Our target is an EthD domain-containing protein from Actinomycetes. The site we care about is a helix, rich in alanine, and the loops on either side of it.

Here is the target sequence: MTEILLLVRSAAASPEVEDEYNAWYDEVHVPQILERVPGVTSARRYRLADAQLTPADKLPVAYLAEYRIETDDPAASAAALGAALTDGTLDMSRTIARPEILFYRPV

And here is our starting design, a minibinder of 81 residues: LNRRQRRYKRQLREVARRIRRLVRENDDDDAQQGKYFVMDIEEVVEDDSLSAEALRTYIRFFRAILESMTEFVERLKKAAQ

In silico complex, binder last:
């Protein structure tokens, strides 16, 4: 068993749906990931702070979801998330724009 | 690109076509997430820096997603009968 980190950067599909996107993310998506994606032990969401060292036109999308996953097979964990996003396991929302999904392993 | 890399990219394009068809044929919020996986595959195919081994890993991953989506869409179709 090892702990890996799952970082998901995303934004709402448009400014008009940002409140709906955040409500869905906080009230539905994170709880379902904690409950239904194997090995997920913690979740936390962040937004870009006002203070940055990166120029404004180089900043990524505003929201970051951070999950910790205990697994003995990181490739299987990534596959399980990919399936869950598309197979009805998670109640997805059209208010999320294309996310960036990255898995990190310990050094 | 060597011969293995070209072959693996062709396989990835086939997976993307199949996922795209499932997305097009199913107006379901979960199935619609497949459109983002199609974009991911297209970016992998266009990245000439990826080794044959990396491409093979992507093939396994996206084939597994396609299989899960196919099974889910079949469940949706049966539930509608």
């Amino acid at each position: 068993m090892t702990e890996i980190l799952l970082l998901v950067r995303s934004a709402a599909a448009s400014p008009e749906v940002e409140d709906e996107y955040n409500a869905w993310y906080d009230e539905v998506h994170v709880p379902q990931i904690l409950e239904r994606v194997p090995g997920v032990t913690s979740a936390r969401r962040y937004r870009l702070a006002d203070a940055q060292l990166t120029p404004a036109d180089k900043l990524p999308v505003a929201y970051l979801a951070e999950y910790r996953i205990e697994t003995d097979d990181p490739a299987a964990s990534a596959a399980a998330l990919g399936a869950a996003l598309t197979d009805g396991t998670l109640d997805m929302s059209r208010t999320i724009a294309r996310p960036e999904i990255l898995f990190y392993r310990p050094v | 690109l060597n011969r293995r890399q070209r072959r693996y990219k062709r396989q990835l394009r086939e997976v993307a076509r199949r996922i795209r068809r499932l997305v097009r044929e199913n107006d379901d919020d979960d199935a619609q997430q497949g459109k983002y996986f199609v974009m991911d595959i297209e970016e992998v195919v266009e990245d000439d820096s990826l080794s044959a081994e990396a491409l093979r890993t992507y093939i396994r991953f996206f084939r597994a997603i396609l299989e899960s989506m196919t099974e889910f869409v079949e469940r949706l179709k049966k539930a509608a009968q």

On the target, the helical part of the site runs from Ala75 to Thr86. The loop after it offers exposed backbone, the acidic Asp87, and the positive charges of Arg94 and Arg98. The binder faces this surface mainly with its second and third helices.

All the structures and binding outcomes here are computed, with no experiment behind them. We compare each variant with the parent sequence, meaning the best design so far.

## Tyrosine 36 to glutamine

The p.Tyr36Gln substitution sharply reduces predicted affinity for the target. In the parent sequence, this tyrosine on the binder's second helix lies against the target's Ala97, Arg98 and Pro99 and hydrogen-bonds to the backbone of Ile96. With glutamine, the binder cannot be placed reliably. Glutamine can still form hydrogen bonds, so what it probably lacks is the broad surface of the ring. We keep tyrosine.

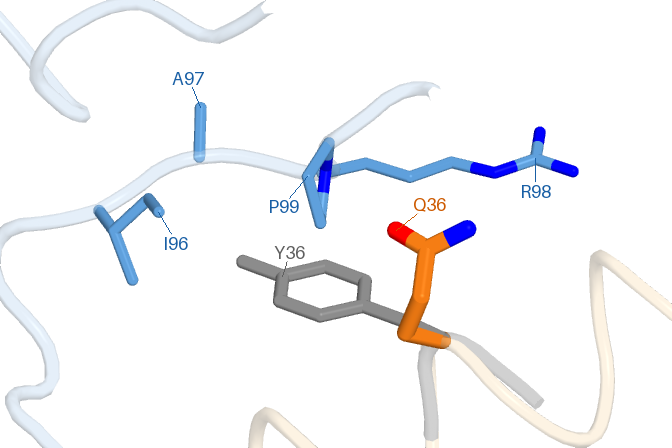
The p.Tyr36Gln variant laid onto the parent's pose, with the old side chain gray, the new one orange, and target residues Ile96 to Pro99 blue. Dashes in these pictures mark polar contacts in a single prediction; the text follows the consensus of the predictions, so the two can differ.

## Arginine 75 to phenylalanine

It would seem that p.Arg75Phe leaves predicted affinity far lower. Arg75, on the binder's third helix, donates a hydrogen bond to the backbone of target Asp87. Phenylalanine has neither a donor nor a charge, but the variant yields no trustworthy pose, so we cannot tell which loss matters. Arginine stays.

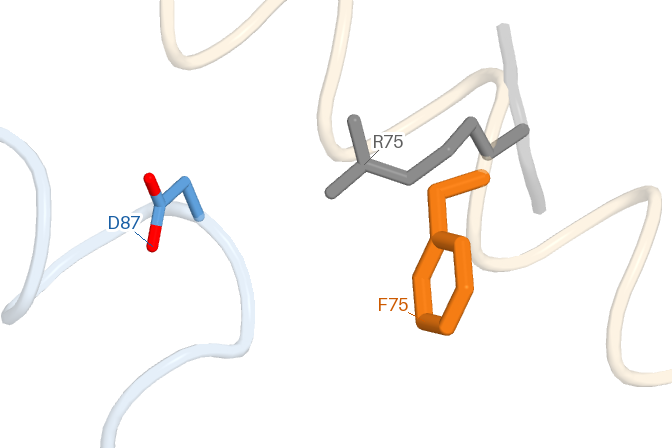
The p.Arg75Phe variant laid onto the parent's pose, beside target Asp87.

## Phenylalanine 72 to glutamine

As for p.Phe72Gln, this binder is predicted to hold the target more loosely. Phe72, also on the third helix, rests against target Asp87 and Gly88, whereas glutamine reaches only Asp87. Binder Asp30 also lets go of Gly88, and binder Asp29 stops packing against target Arg94. The smaller, polar side chain may cover this loop too poorly, and we leave it behind.

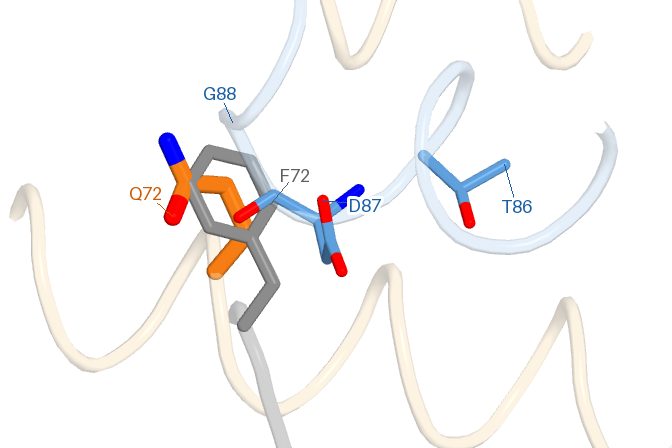
The p.Phe72Gln swap with target Thr86, Asp87 and Gly88.

## Isoleucine 65 to histidine

The p.Ile65His substitution greatly reduces modelled affinity. Ile65, on the binder's third helix, sits over target Gly82, where the absence of a side chain lets a neighboring helix come close. With histidine, the binder adopts a different pose, and residue 65 meets target Arg94 instead. A polar ring presumably fits that close approach badly, so isoleucine remains.

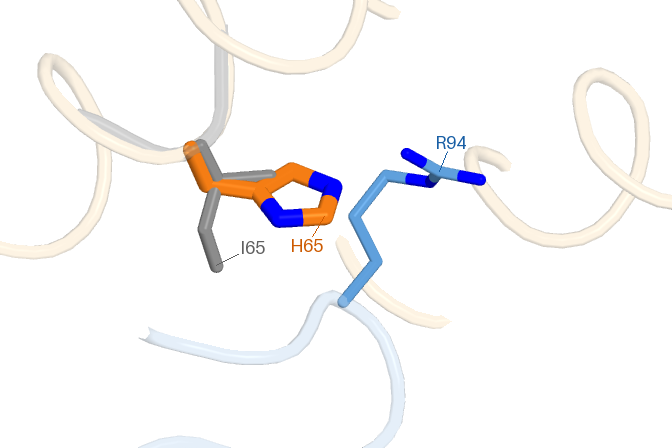
The p.Ile65His swap near target Arg94, with the old binder laid onto the new pose.

## Phenylalanine 72 to serine

It appears that p.Phe72Ser leaves computed affinity lower. The ring's contacts with target Asp87 and Gly88 disappear, and serine only grazes Arg94. Binder Asp30 again loses its hold on Gly88. As with glutamine, the likely trouble is too little side chain to cover the loop. The parent sequence stands.

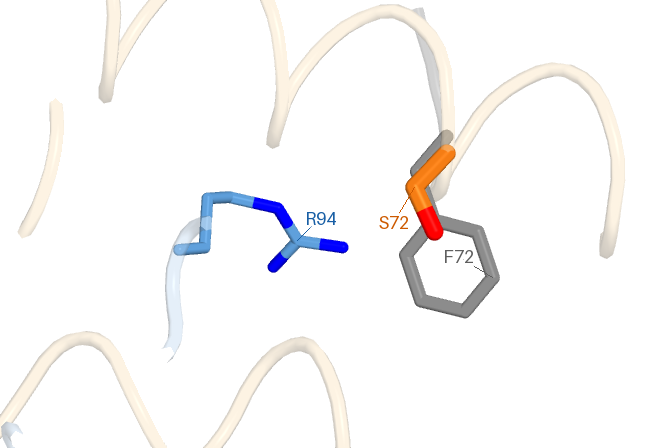
The p.Phe72Ser swap near target Arg94, with the old binder laid onto the new pose.

## Aspartate 29 to isoleucine

With p.Asp29Ile, the binder is predicted to bind far more loosely. Asp29, on its second helix, lies against target Arg94 and forms a salt bridge with it. Isoleucine merely brushes target Thr86. Binder Asp27 loses its own bridge to Arg94, and Asp30 loses target Gly88, although binder Gln32 gains a hydrogen bond to the backbone of target Ser93. The negative charge seems to help position this whole region, and we retain it.

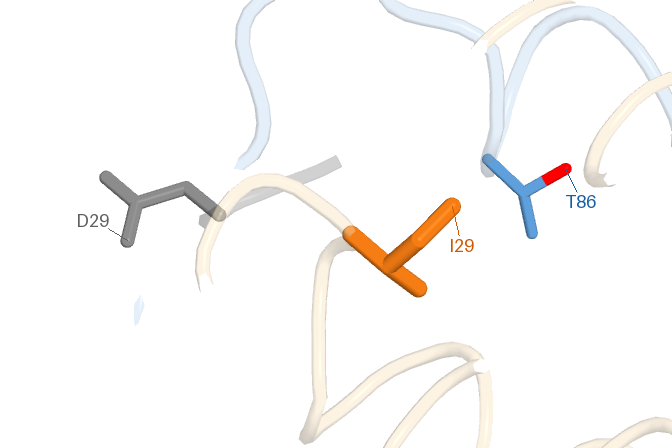
The p.Asp29Ile swap near target Thr86, with the old binder laid onto the new pose.

## Phenylalanine 72 to arginine

The p.Phe72Arg substitution is about neutral for predicted affinity. Arginine touches target Asp87 but not Gly88. Binder Ile65 picks up target Thr86, while binder Phe37 loses target Gly82. Notice that binder Asp30 loses Gly88 here too, so that loss alone cannot explain the glutamine and serine results. Perhaps arginine's length and flat end stand in for a ring. We stay with phenylalanine.

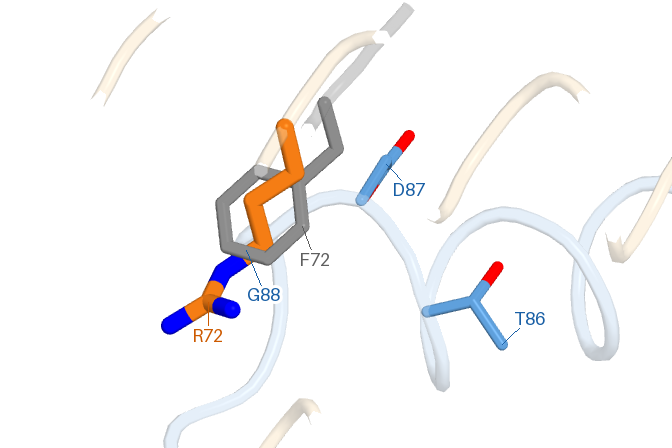
The p.Phe72Arg swap with target Thr86, Asp87 and Gly88.

## Phenylalanine 72 to tyrosine

It would seem that p.Phe72Tyr leaves predicted affinity much higher. Tyrosine covers target Asp87 and Gly88 just as phenylalanine does, so the contacts do not explain the gain. One possibility is that the ring preserves the packing while the hydroxyl suits the polar surroundings. This variant becomes the parent sequence.

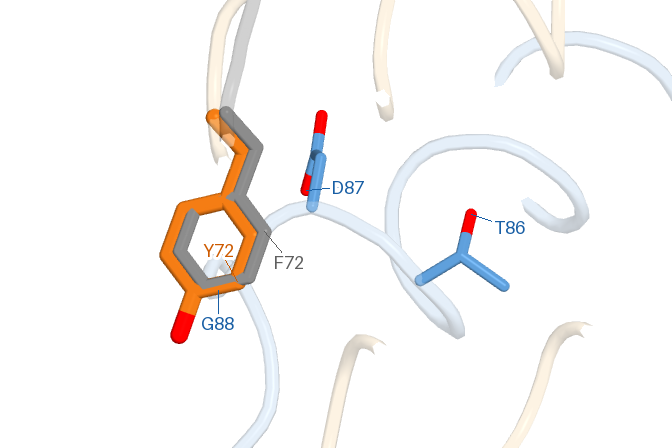
The p.Phe72Tyr swap with target Thr86, Asp87 and Gly88.

## Methionine 39 to glutamate

As for p.Met39Glu, modelled binding is far looser. Met39, on the binder's second helix, leans against target Arg98. You might expect glutamate to pair with that arginine, but it makes no lasting contact. Binder Asp30, Gln33 and Tyr36 also lose hydrogen bonds to the target backbone. With binder Asp40 and Glu43 already paired to Arg98, another acid may crowd like charges while giving up useful packing. Methionine stays.

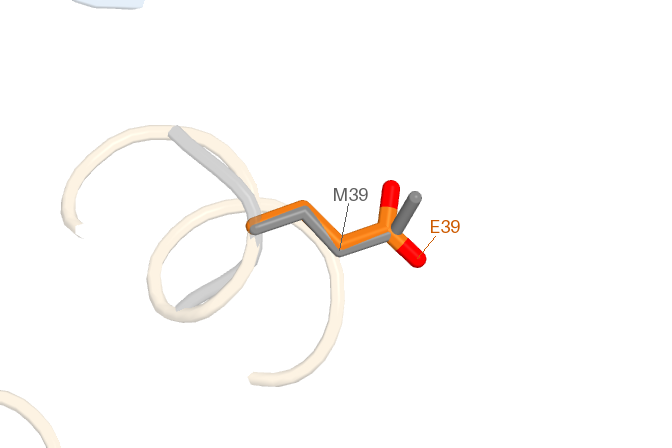
The p.Met39Glu swap, with the old binder laid onto the new pose and no target residue near enough to draw.

## Glutamine 33 to histidine

The p.Gln33His substitution makes little difference to predicted affinity. In the current parent, this second-helix glutamine touches target Met92 and hydrogen-bonds to the backbone of Ser93. Histidine keeps Met92 and trades the hydrogen bond for contact with Leu85 and Pro99, while binder Asp30 gains target Thr86. The changes may simply cancel, and we do not adopt the swap.

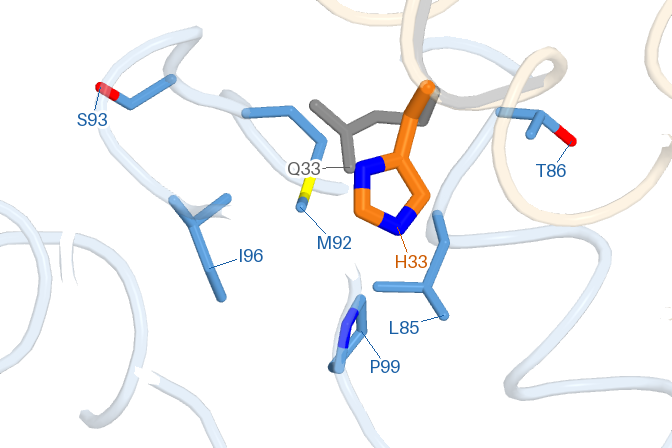
The p.Gln33His swap among target residues including Leu85, Met92, Ser93 and Pro99.

## Aspartate 30 to serine

With p.Asp30Ser, the binder is expected to hold the target more tightly. Asp30, on the second helix, touches target Gly88 and Met92 and hydrogen-bonds to their backbone. Serine instead bonds to the backbone from Leu85 through Gly88, where the target helix ends. Such helix ends expose carbonyl oxygens, which plausibly welcome a small hydroxyl more than a negative charge. The gain comes even though binder Phe37 loses target Leu85 and binder Arg75 loses its bond to target Asp87. We carry Ser30 forward with Tyr72.

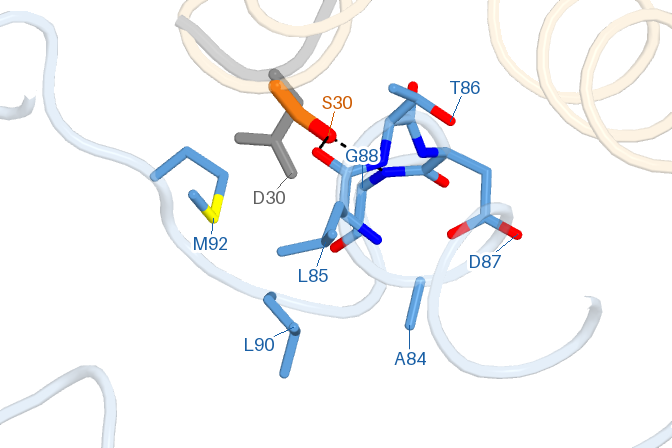
The p.Asp30Ser swap with target Ala84 through Gly88, Leu90 and Met92.

## Phenylalanine 61 to isoleucine

For p.Phe61Ile, the prediction is tighter binding. Phe61, on the binder's third helix, covers target Ala78 and Ala79, and isoleucine adds Ala75. Elsewhere, binder Arg60 gains a salt bridge to target Asp73, and binder Ser30 settles against target Thr86. A compact, branched side chain probably fits this shallow alanine surface better than a bulky ring. Ile61 joins the parent sequence.

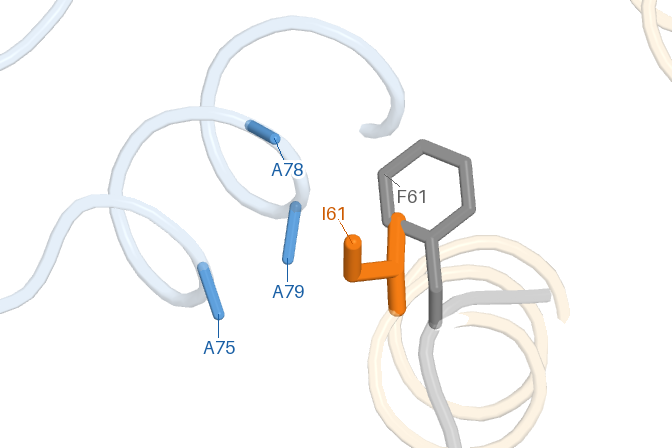
The p.Phe61Ile swap against target Ala75, Ala78 and Ala79.

## Glutamine 32 to arginine

The p.Gln32Arg substitution is roughly neutral for computed affinity. Gln32, on the binder's second helix, hardly reaches target Arg94. Arginine makes fuller contact but brings two positive charges together, which may offset the benefit. Binder Ser30 also loses its packing with target Thr86, and binder Tyr36 its hydrogen bond to target Ile96. We keep glutamine.

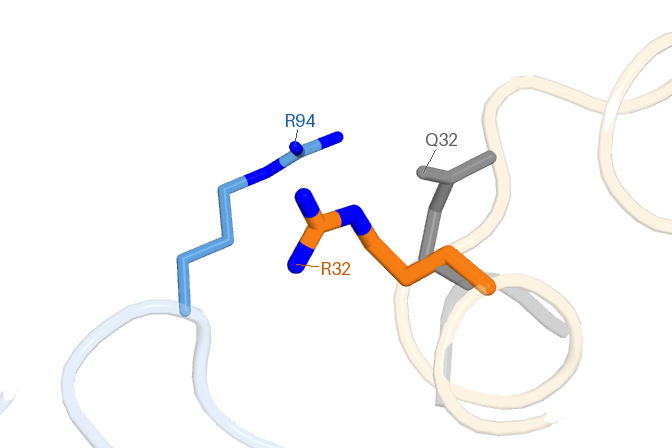
The p.Gln32Arg swap beside target Arg94.

## Aspartate 40 to leucine

It appears that p.Asp40Leu leaves predicted affinity lower. Asp40, on the binder's second helix, forms a salt bridge with target Arg98, while leucine finds no stable partner. One turn away, binder Tyr36 loses its contacts with target Ile96, Ala97 and Arg98. The bridge may therefore also help seat the tyrosine. Aspartate remains.

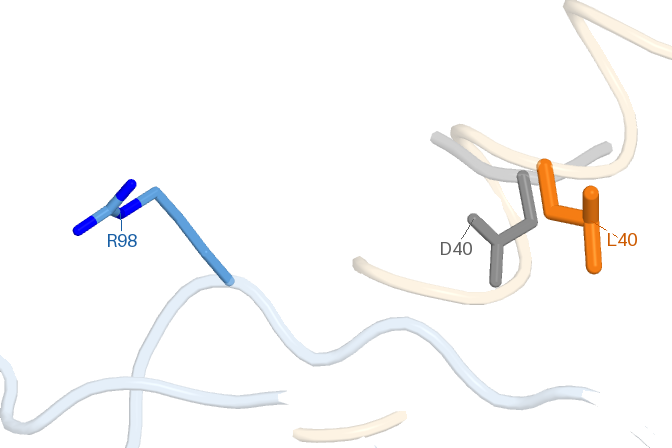
The p.Asp40Leu swap beside target Arg98.

## Isoleucine 61 to valine

With p.Ile61Val, the binder is predicted to bind much like the parent sequence. Valine is one carbon smaller but still meets target Ala75, Ala78 and Ala79. That supports the idea that this patch suits a compact, branched side chain. With no clear gain, we keep isoleucine.

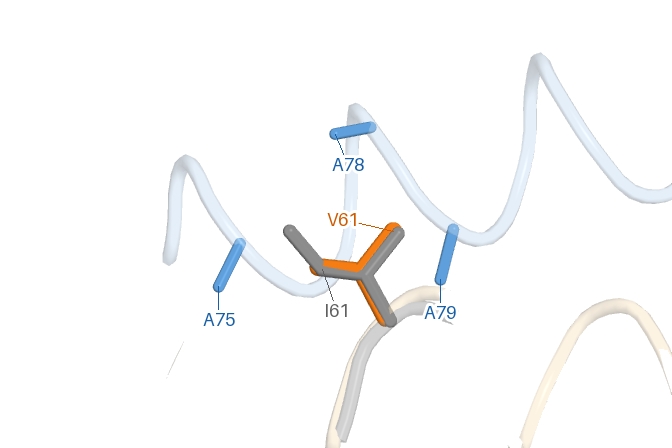
The p.Ile61Val swap against target Ala75, Ala78 and Ala79.

## Glutamine 33 to leucine

The p.Gln33Leu substitution is essentially neutral for modelled affinity. In this parent, binder Gln33 simply rests against target Met92, and leucine does the same. Together with the histidine result, this suggests that either polar or nonpolar side chains can supply that contact. Glutamine stays.

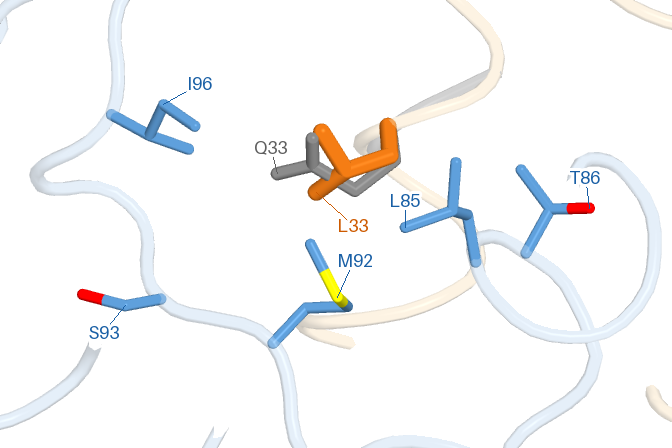
The p.Gln33Leu swap with target Leu85, Thr86, Met92, Ser93 and Ile96.

## Aspartate 29 to glutamate

It would seem that p.Asp29Glu leaves predicted affinity about where it was. Glutamate preserves the salt bridge to target Arg94, though not the packing against it. Binder Ser30 stops packing against target Thr86, and binder Tyr36 loses its bond to target Ile96. Set beside the isoleucine result, this suggests that charge matters more here than length. We keep aspartate.

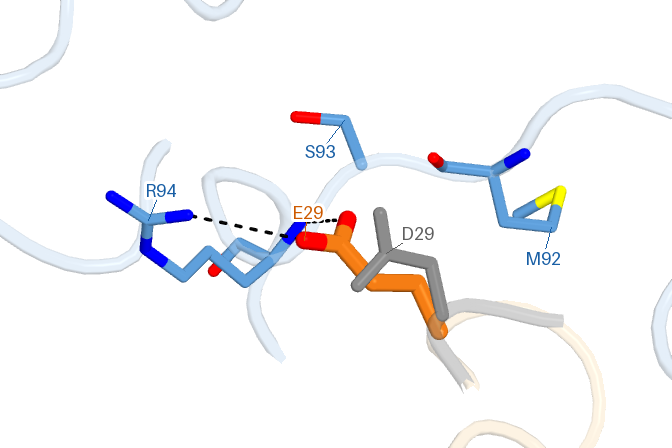
The p.Asp29Glu swap with target Met92, Ser93 and Arg94.

## What this target wants

The best design overall carries p.Asp30Ser, p.Phe61Ile and p.Phe72Tyr. It is predicted to bind far better than the start, and its interface is modelled with confidence.

Here is its sequence: LNRRQRRYKRQLREVARRIRRLVRENDDDSAQQGKYFVMDIEEVVEDDSLSAEALRTYIRIFRAILESMTEYVERLKKAAQ

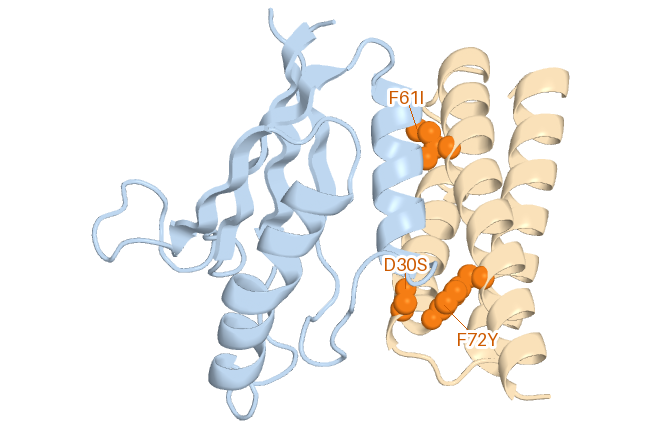
The whole final complex, with the target pale blue, the binder pale orange, and the side chains from p.Asp30Ser, p.Phe61Ile and p.Phe72Tyr as orange spheres.

Along the target helix, the predictions favor compact nonpolar side chains: isoleucine or valine at binder position 61 against the alanines, and isoleucine over histidine at 65. Binder Phe37 and Met69 also lie on this helix, though no variant tests them.

Where that helix ends, they favor serine at binder position 30 to bond with the backbone, and a large side chain at 72 over target Asp87 and Gly88, with tyrosine the best of those tried. Binder position 75 prefers arginine to phenylalanine, although its hydrogen bond is absent from the final model.

Around the target's arginines, they favor an acid at binder position 29 for Arg94, and the binder's Asp40, Met39 and Tyr36 together for Arg98. That tyrosine's packing seems to matter more than its hydrogen bond, which can go with little predicted cost. Binder positions 32 and 33 tolerate the swaps tried.

The predictions argue against replacing the binder's rings at 36 and 72 with smaller polar residues, turning its acids at 29 and 40 hydrophobic, or adding an acid at 39 just because a target arginine is nearby.